User: The target is the quinol monooxygenase YgiN from Eubacteriales, or possibly one domain of it: MIKVVAHNFVRDGCLSEFLAVVKTLVEETNSLDPGCLSYAMYQDLSDPLRVTCIEEWASEETMNSHLKSAHFRKSVEDLLPYCAKPTEASLYKKLF

The starting binder is a nanobody of 112 residues: EVQLVESGGGLVQAGGSLRLSCVASGITSSPFIWAWYRQPPGNERDWVATIIGDTPLYADSVKGRFTVSRDNAKNTLYLQMNSLEPEDTATYYCWDGRHSIWGQGTLVTVSS

The two are predicted to dock like this:
């Protein structure tokens, strides 16, 4: 099981456009990607332009299949104009 | 202390090729998200390519001409640039998506 935390930094004035793209990504990931255990977007309570994807994958193999999917690759390209800086991401294994 | 050092920039004729390297030091493993950006003279920094794990992604302006790759044993990110155009002239920067750090940049100049 792999946990992913991916922080996005939305460009001022672009939140609605950003959210529209990531809403579709979340829906498609949950419906199309085998081994997706959890995939959701969260908005920071203090900074509405910080939007974080928190994900769980059954295995590295299932996560890698998601990264290669057409819906993920399209969303990355579609989000570029709406982001102020690059996405930061960390991967974790569960310890207990 | 994590540092990124880019190399391989230089002067090249239009139509030519160049390979950039970015070596990460002060880390125990290569970043999962690694990227190349470029800053043309007098302009903002633009995205060029990202590698997520082993999955590459490209800006439309470089798709088909540039290839991003990684060698995790050497903690090195590469950018192979083919069919270079004068518009590719820029300082190229490496970005580490885990530690949120930039390298110092390497200048690429494409002459016509």
């Amino acid at each position: 099981m792999i946990k992913v935390v991916a922080h996005n930094f939305v460009r001022d004035g672009c939140l609605s456009e950003f959210l529209a793209v990531v809403k579709t990504l979340v829906e498609e990931t949950n419906s199309l990607d085998p081994g997706c255990l959890s995939y959701a977007m969260y908005q920071d309570l203090s900074d509405p332009l910080r939007v974080t994807c928190i994900e769980e994958w059954a295995s590295e193999e299932t996560m890698n299949s998601h990264l290669k999917s057409a819906h993920f690759r399209k969303s990355v390209e579609d989000l570029l104009p709406y982001c102020a800086k690059p996405t930061e991401a960390s991967l974790y294994k569960k310890l207990f | 202390e994590v540092q990124l050092v880019e190399s391989g920039g230089g002067l090249v004729q239009a139509g030519g090729s160049l390979r950039l390297s970015c070596v990460a030091s002060g880390i125990t493993s290569s970043p999962f998200i690694w990227a190349w950006y470029r800053q043309p003279p007098g302009n903002e920094r633009d995205w060029v390519a990202t590698i997520i794990g082993d999955t590459p992604l490209y800006a439309d302006s470089v798709k088909g001409r540039f290839t991003v790759s990684r060698d995790n044993a050497k903690n090195t990110l590469y950018l192979q640039m083919n069919s270079l155009e004068p518009e590719d002239t820029a300082t190229y920067y490496c970005w580490d998506g885990r530690h949120s750090i930039w390298g110092q940049g390497t200048l690429v100049t494409v002459s016509s």

Where does it sit on the target?

Expert: None of these binders has been made or tested, and all structures and binding effects are predictions. Numbering runs sequentially along each chain, without an antibody scheme.

The site spans helices, strands and a loop. From CDR2, the binder's Ile52, Thr55 and Leu57 cover a helical patch comprising target Leu67, Lys68, Phe72, Arg73 and Val76. From CDR1, Phe32 meets target Met63, Leu67 and Leu91, and Ile33 meets target Ala89. In CDR3, Gly97 makes a backbone-to-backbone hydrogen bond with target Ala89, and Ser100 hydrogen-bonds to target Glu88.

The binder's Tyr37, Trp95 and Trp102 gather around target Pro86, and its Trp47 rests on target Leu80. Target Glu77 forms a salt bridge with binder Lys63 but also lies near the like-charged binder Asp60.

Each trial is compared with the reference, the best design so far.

User: What happens with F32Y and S100I?

Expert: The predicted effect is strongly negative. Binder Tyr32 brings a hydroxyl to a nonpolar patch, and Ile100 removes the one that bonded to target Glu88. The variant has no reliable placement, and the two mutations cannot be separated. The starting design remains the reference.

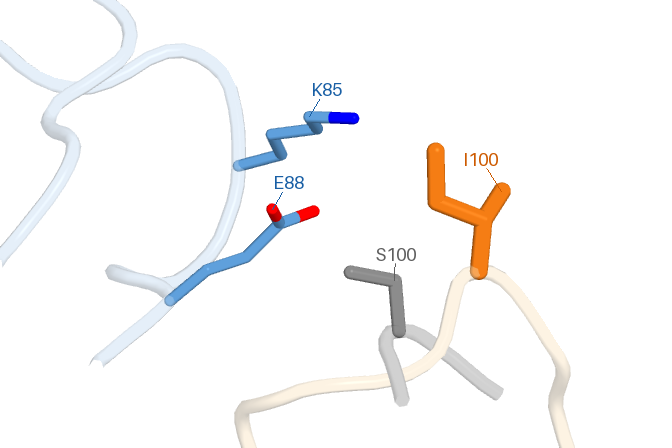
S100I beside target Lys85 and Glu88, overlaid on the earlier pose, with the old side chain gray, the new one orange and target residues blue. In every panel, a dashed line is a polar contact in that particular model; the text follows the consensus of the predictions, so the two can differ.

User: And G97L?

Expert: It ranks far lower and is dropped. Binder Gly97 lies close enough to pair its backbone with target Ala89, which may leave no room for a side chain. That is an inference, since the leucine variant cannot be positioned with confidence.

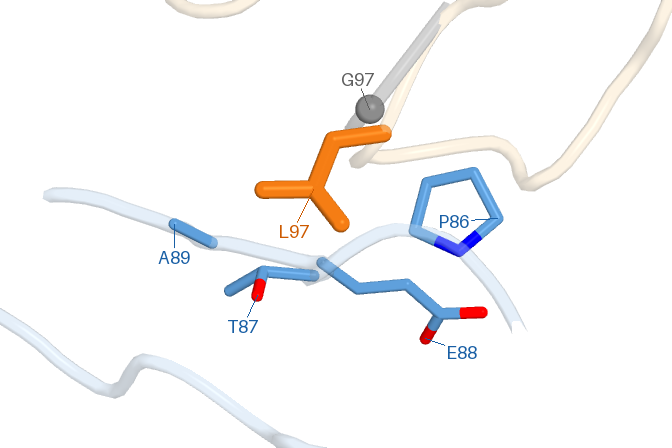
G97L overlaid on the earlier pose, near target Pro86, Thr87, Glu88 and Ala89.

User: How do G53R and P56Q fare together?

Expert: They are predicted to boost binding, and the variant becomes the reference. Binder Gly53 had no consistent contact, whereas Arg53 reaches target Glu60 and forms a salt bridge. Gln56 only grazes target Arg73, as the proline did. The charge pairing is a plausible cause, though neither mutation is isolated.

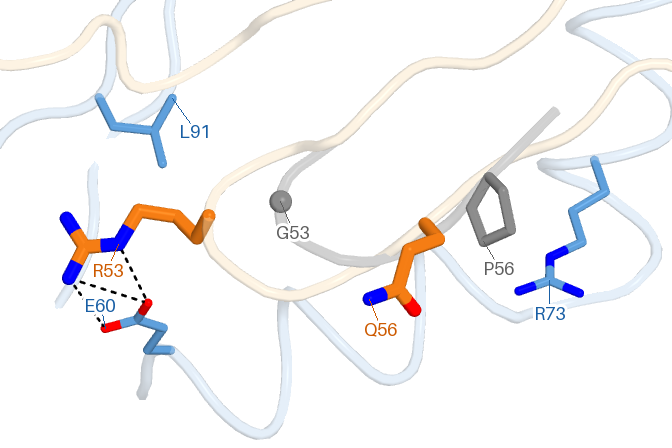
G53R and P56Q with target Glu60, Arg73 and Leu91.

User: What about R53G with L57F?

Expert: The ranking is essentially unchanged, so the reference stays. Binder Gly53 gives up the salt bridge. Phe57 keeps leucine's contacts with target Phe72 and Arg73 and adds Val76, while binder Gln56 gains a backbone hydrogen bond to target Arg73. These gains may offset the loss.

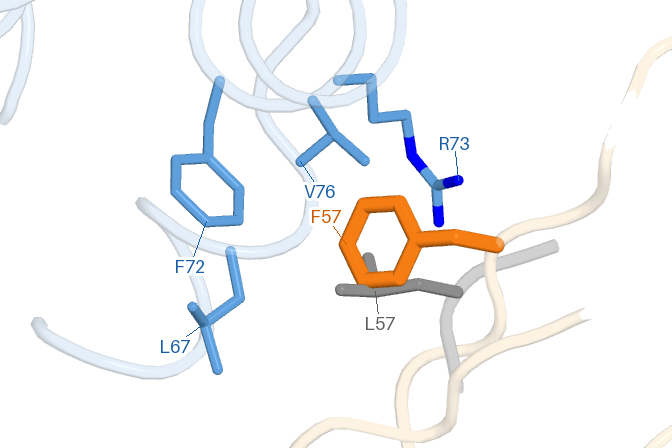
L57F among target Leu67, Phe72, Arg73 and Val76.

User: What do A59G and R98I do?

Expert: The calculation strongly disfavors them, and both are discarded. Binder Ala59 only brushed target Glu77, and Arg98 brushed target Ala89 and Ser90. The variant has no dependable pose, and such light contacts do not explain why.

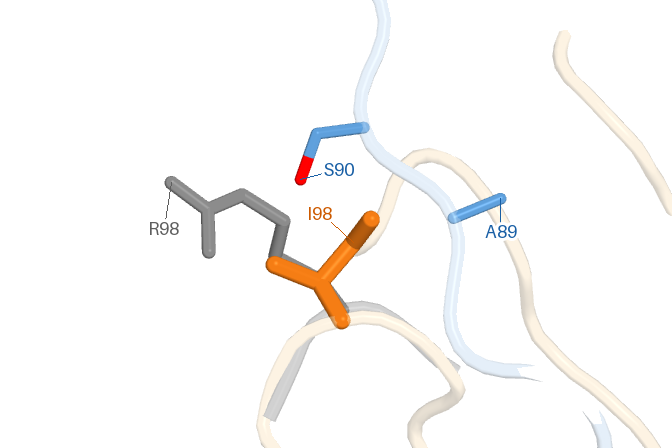
R98I overlaid on the earlier pose, beside target Ala89 and Ser90.

User: How does G97P with S100T compare?

Expert: It ranks far below the reference, which is kept. Proline lacks an amide hydrogen and restricts the backbone, so it could disrupt binder Gly97's pairing with target Ala89. Thr100 retains a hydroxyl like the serine that bonded to target Glu88. Proline is the likelier cause, but the mutations come together and the pose is uncertain.

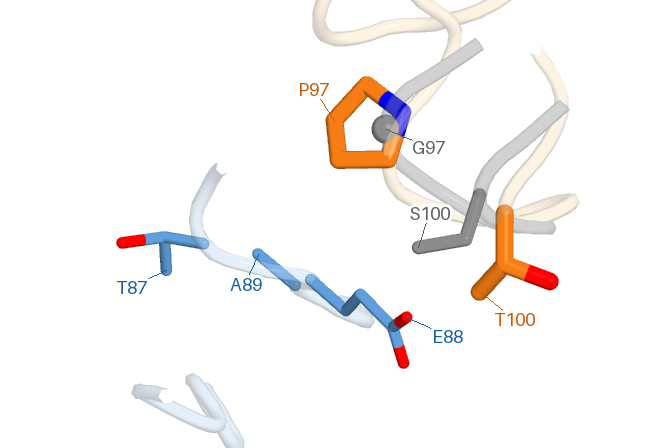
G97P and S100T with target Thr87, Glu88 and Ala89.

User: And L57Y with G97H?

Expert: This pair is predicted to diminish binding sharply and is not retained. Tyrosine replaces the binder leucine lying against target Phe72 and Arg73, and histidine adds a ring beside the backbone bond to target Ala89. No trustworthy pose emerges. The result fits crowding at binder position 97, but leaves tyrosine's own effect unknown.

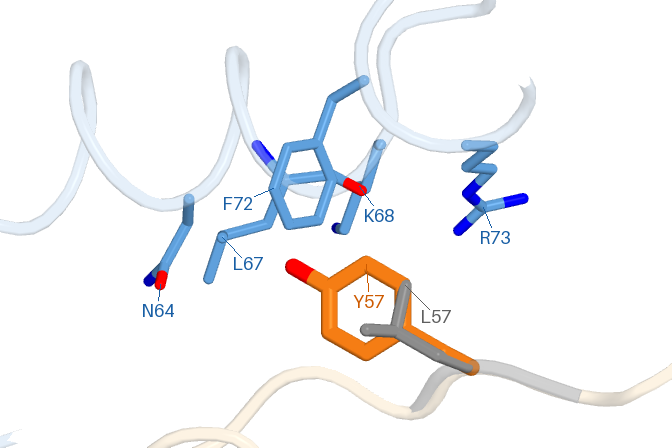
L57Y overlaid on the earlier pose, with target Asn64, Leu67, Lys68, Phe72 and Arg73.

User: What is the effect of R53F?

Expert: The predicted effect is strongly negative, so arginine stays. Binder Phe53 trades the salt bridge for contact with target Glu60, Met63, Asn64 and Leu91, and binder Ile33 loses target Ala89. Glycine was tolerated here, so the missing charge is probably only part of the story. A rigid ring may crowd this partly polar spot and shift its neighbors.

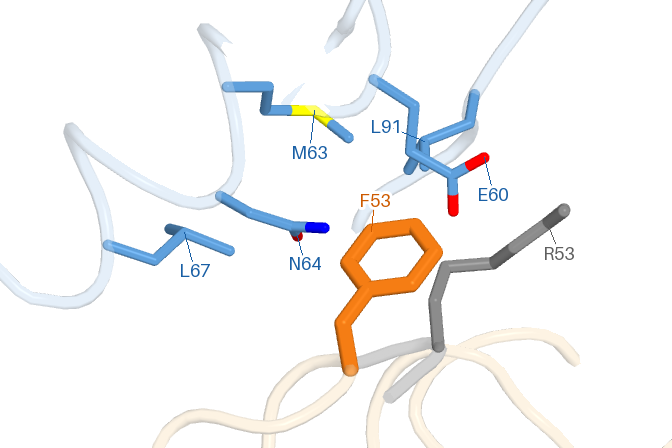
R53F against target Glu60, Met63, Asn64, Leu67 and Leu91.

User: What does F32Y do alone?

Expert: It ranks lower, and phenylalanine stays. In this reference, binder Phe32 just grazes target Leu91, and Tyr32 has no lasting contact at all. The hydroxyl may be unwelcome beside a nonpolar surface. The drop is smaller than when S100I accompanied it, although the reference has since changed.

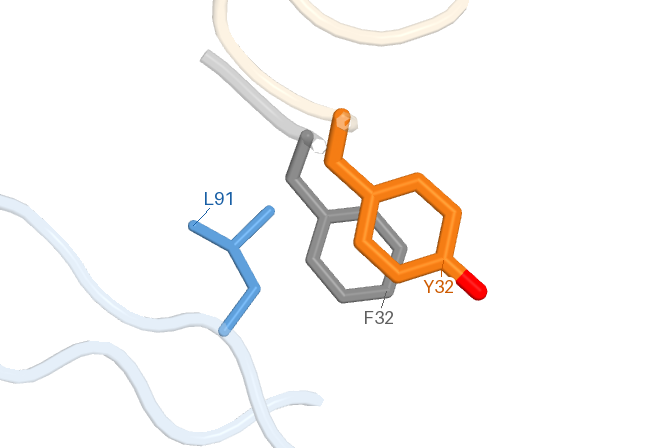
F32Y near target Leu91.

User: And L57Q?

Expert: The predicted effect is neutral, and the reference holds. Binder Gln57 loses target Phe72 but lies against Arg73 and Val76, hydrogen-bonding to target Glu77 and the Arg73 backbone. Binder Gln56 also gains a backbone bond to that arginine, while binder Trp47 and Thr55 lose target Val76 and Lys68, respectively. Polar gains seem to balance lost packing.

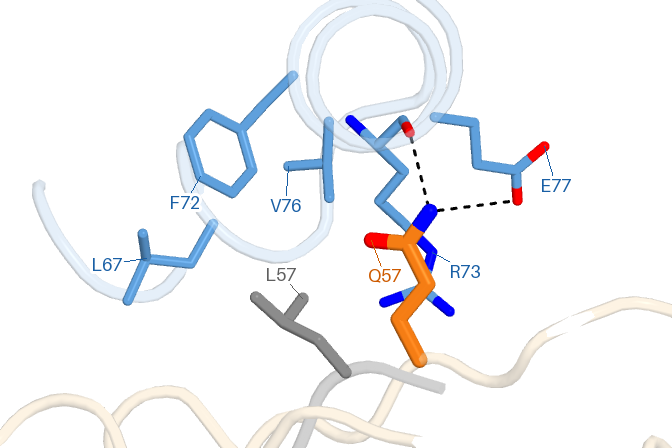
L57Q with target Leu67, Phe72, Arg73, Val76 and Glu77.

User: How does S100N fare?

Expert: It is heavily disfavored by the calculation and is dropped. Binder Ser100 touched and hydrogen-bonded to target Glu88, whereas the asparagine variant cannot be placed reliably. Asparagine can donate hydrogen bonds too, so the contacts offer no clear explanation.

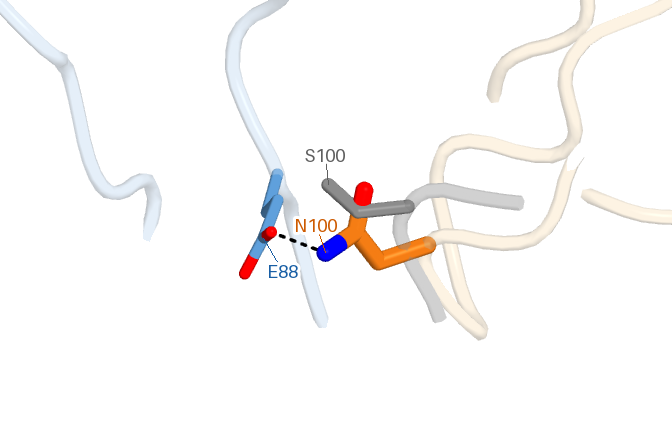
S100N beside target Glu88.

User: What about D54E?

Expert: The predicted effect is positive, making this the new reference. Neither aspartate nor the longer glutamate holds a contact with the target, so the benefit appears indirect. Binder Phe32 gains target Leu67, Ile33 gains target Thr87, and Trp47 exchanges target Val76 for Glu77. Binder Thr55 loses target Lys68, and binder Asp60 is no longer close to target Glu77. A small resettling that eases this repulsion could account for the gain.

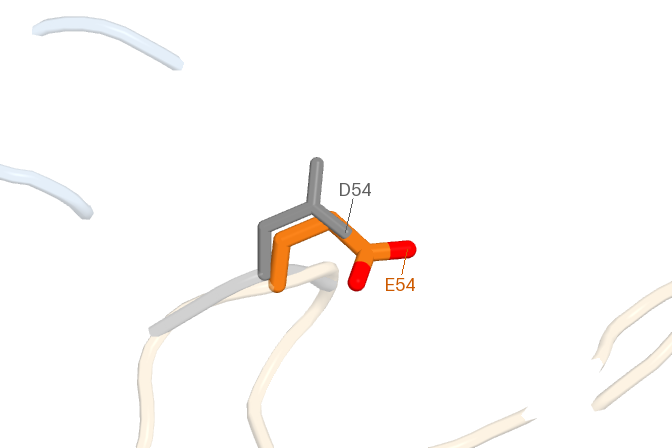
D54E with the old binder overlaid on the new pose and no target residue near enough to draw.

User: What comes of R98Q with S100T?

Expert: The variant ranks higher and takes over as the reference. Binder Gln98 still skims target Ala89 but no longer Ser90. Thr100 stays against target Glu88 without serine's hydrogen bond, so that bond appears dispensable. The contacts do not explain the gain, and neither mutation can be credited alone. Threonine's acceptance here does point further toward proline as the problem when G97P accompanied it.

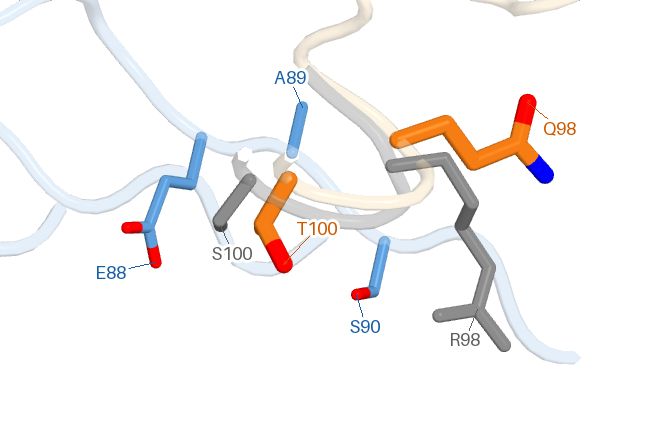
S100T and R98Q with target Glu88, Ala89 and Ser90.

User: And L57R with W95Q?

Expert: Together they are predicted to diminish binding greatly, and the reference stands. The nanobody adopts a different pose. Binder Arg57 leaves leucine's place on target Arg73, Val76 and Glu77, touching target Leu80 and bonding to its backbone, close to the like-charged target Arg11. Binder Gln95 loses tryptophan's contact with target Pro86 and its hydrogen bond to the target Thr87 backbone. Either the added charge or the missing ring could be responsible.

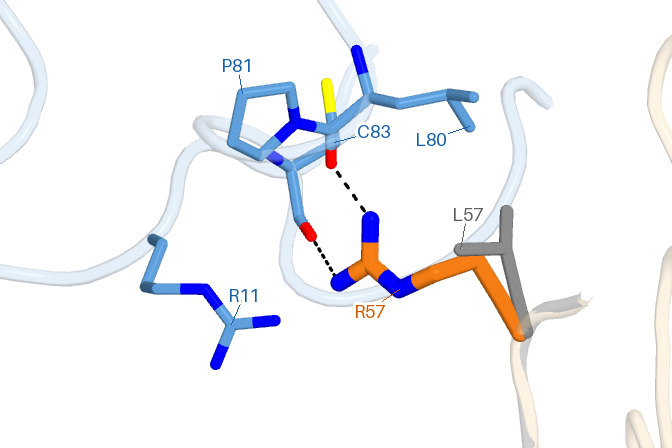
L57R with the old binder overlaid on the new pose, near target Arg11, Leu80, Pro81 and Cys83.

User: How about I52L with T100H?

Expert: That combination ranks much lower and is set aside. Binder Leu52 still meets target Leu67 and Phe72, and His100 still meets target Glu88. The losses lie elsewhere: binder Ile33 and Trp95 let go of target Thr87, and Gly97 loses its backbone bond to target Ala89. One or both new shapes may pry the binder from this stretch.

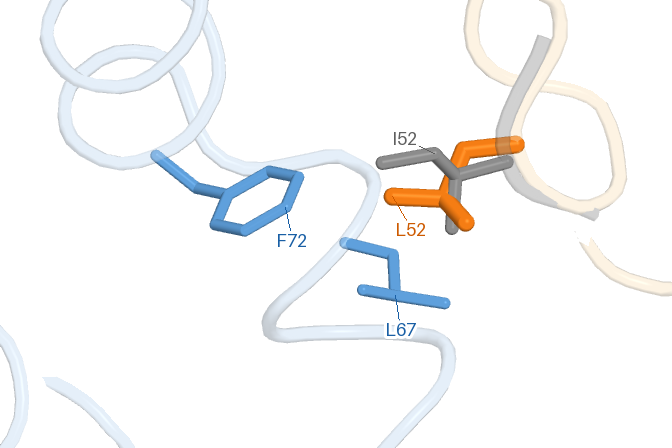
I52L against target Leu67 and Phe72.

User: What does T100R do?

Expert: Predicted binding is about the same, so threonine stays. Binder Arg100 rests against target Glu88 as threonine did, with no salt bridge despite the opposite charges. Its tolerance suggests that size alone does not decide what suits this position.

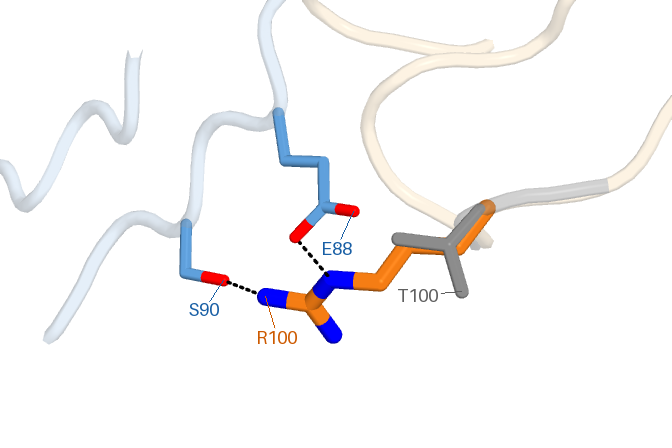
T100R beside target Glu88 and Ser90.

User: And Y58L?

Expert: The calculation is indifferent to it, and the reference is unchanged. Binder residue 58 hydrogen-bonds to target Glu77 through its backbone, which leucine supplies as readily as tyrosine.

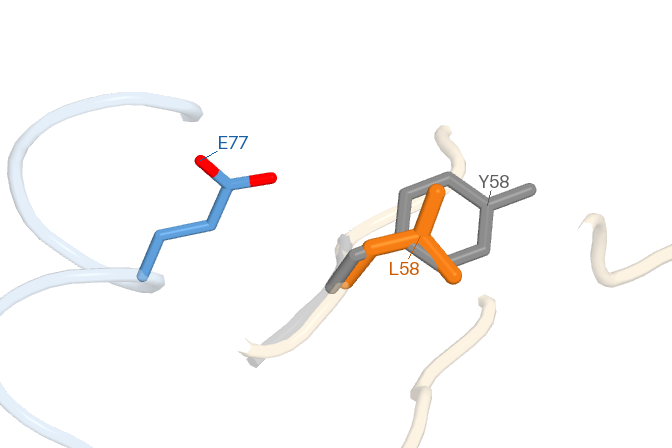
Y58L near target Glu77.

User: What is the result of T50Y?

Expert: It ranks level with the reference and is not carried forward. Binder Thr50 only skimmed target Leu80, whereas Tyr50 lies against it and hydrogen-bonds to the target Thr87 backbone. The cost of accommodating the ring may cancel those gains.

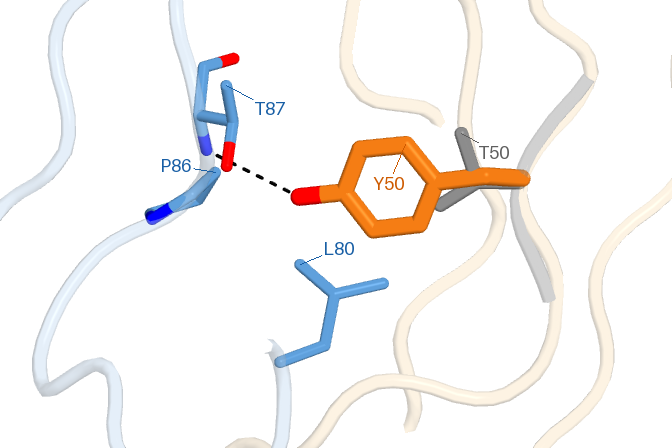
T50Y with target Leu80, Pro86 and Thr87.

User: Which design is best overall?

Expert: The one carrying G53R, D54E, P56Q, R98Q and S100T, which ranks far higher than the start and has a confidently predicted interface: EVQLVESGGGLVQAGGSLRLSCVASGITSSPFIWAWYRQPPGNERDWVATIIRETQLYADSVKGRFTVSRDNAKNTLYLQMNSLEPEDTATYYCWDGQHTIWGQGTLVTVSS

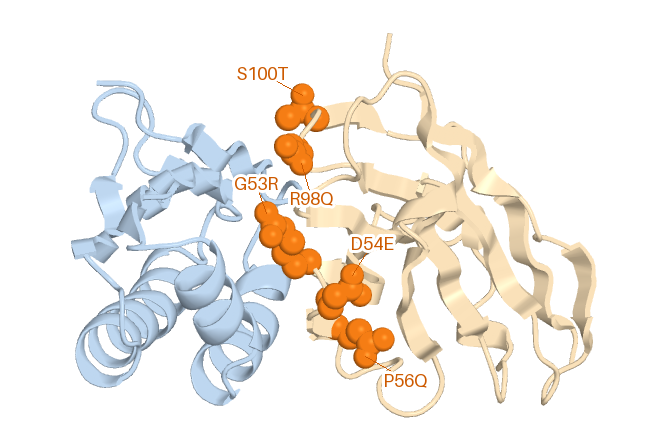
The whole final complex, with the target pale blue, the binder pale orange and side chains that differ from the start as orange spheres.

User: What does this target want from a binder?

Expert: The predictions favor close backbone pairing with target Ala89, with glycine at binder position 97. Beside it, they keep the binder's aromatic Tyr37, Trp95 and Trp102 around target Pro86, with Trp95 also bonding to the target Thr87 backbone. Nonpolar side chains cover the helices: binder Phe32 on target Met63 and Leu67, Ile52 on target Leu67 and Phe72, and Trp47 on target Leu80 and Pro81. Most of these were never varied alone.

Complementary charges complete the modelled interface. Binder Arg53 pairs with target Glu60 and hydrogen-bonds to target Asn64, binder Lys63 pairs with target Glu77, and binder Glu44 pairs with target Arg11. Glutamate is favored at binder position 54, apparently indirectly, and Gln98 with Thr100 is favored as a pair. Binder positions 50, 57 and 58 allow some variety, but extra contacts there bring no clear predicted gain.

The predictions argue against replacing binder Gly97, and against Phe53, Tyr32 or Asn100 in the binder. They also disfavor the pairs A59G with R98I, L57R with W95Q, and I52L with T100H, where the responsible mutation remains unresolved.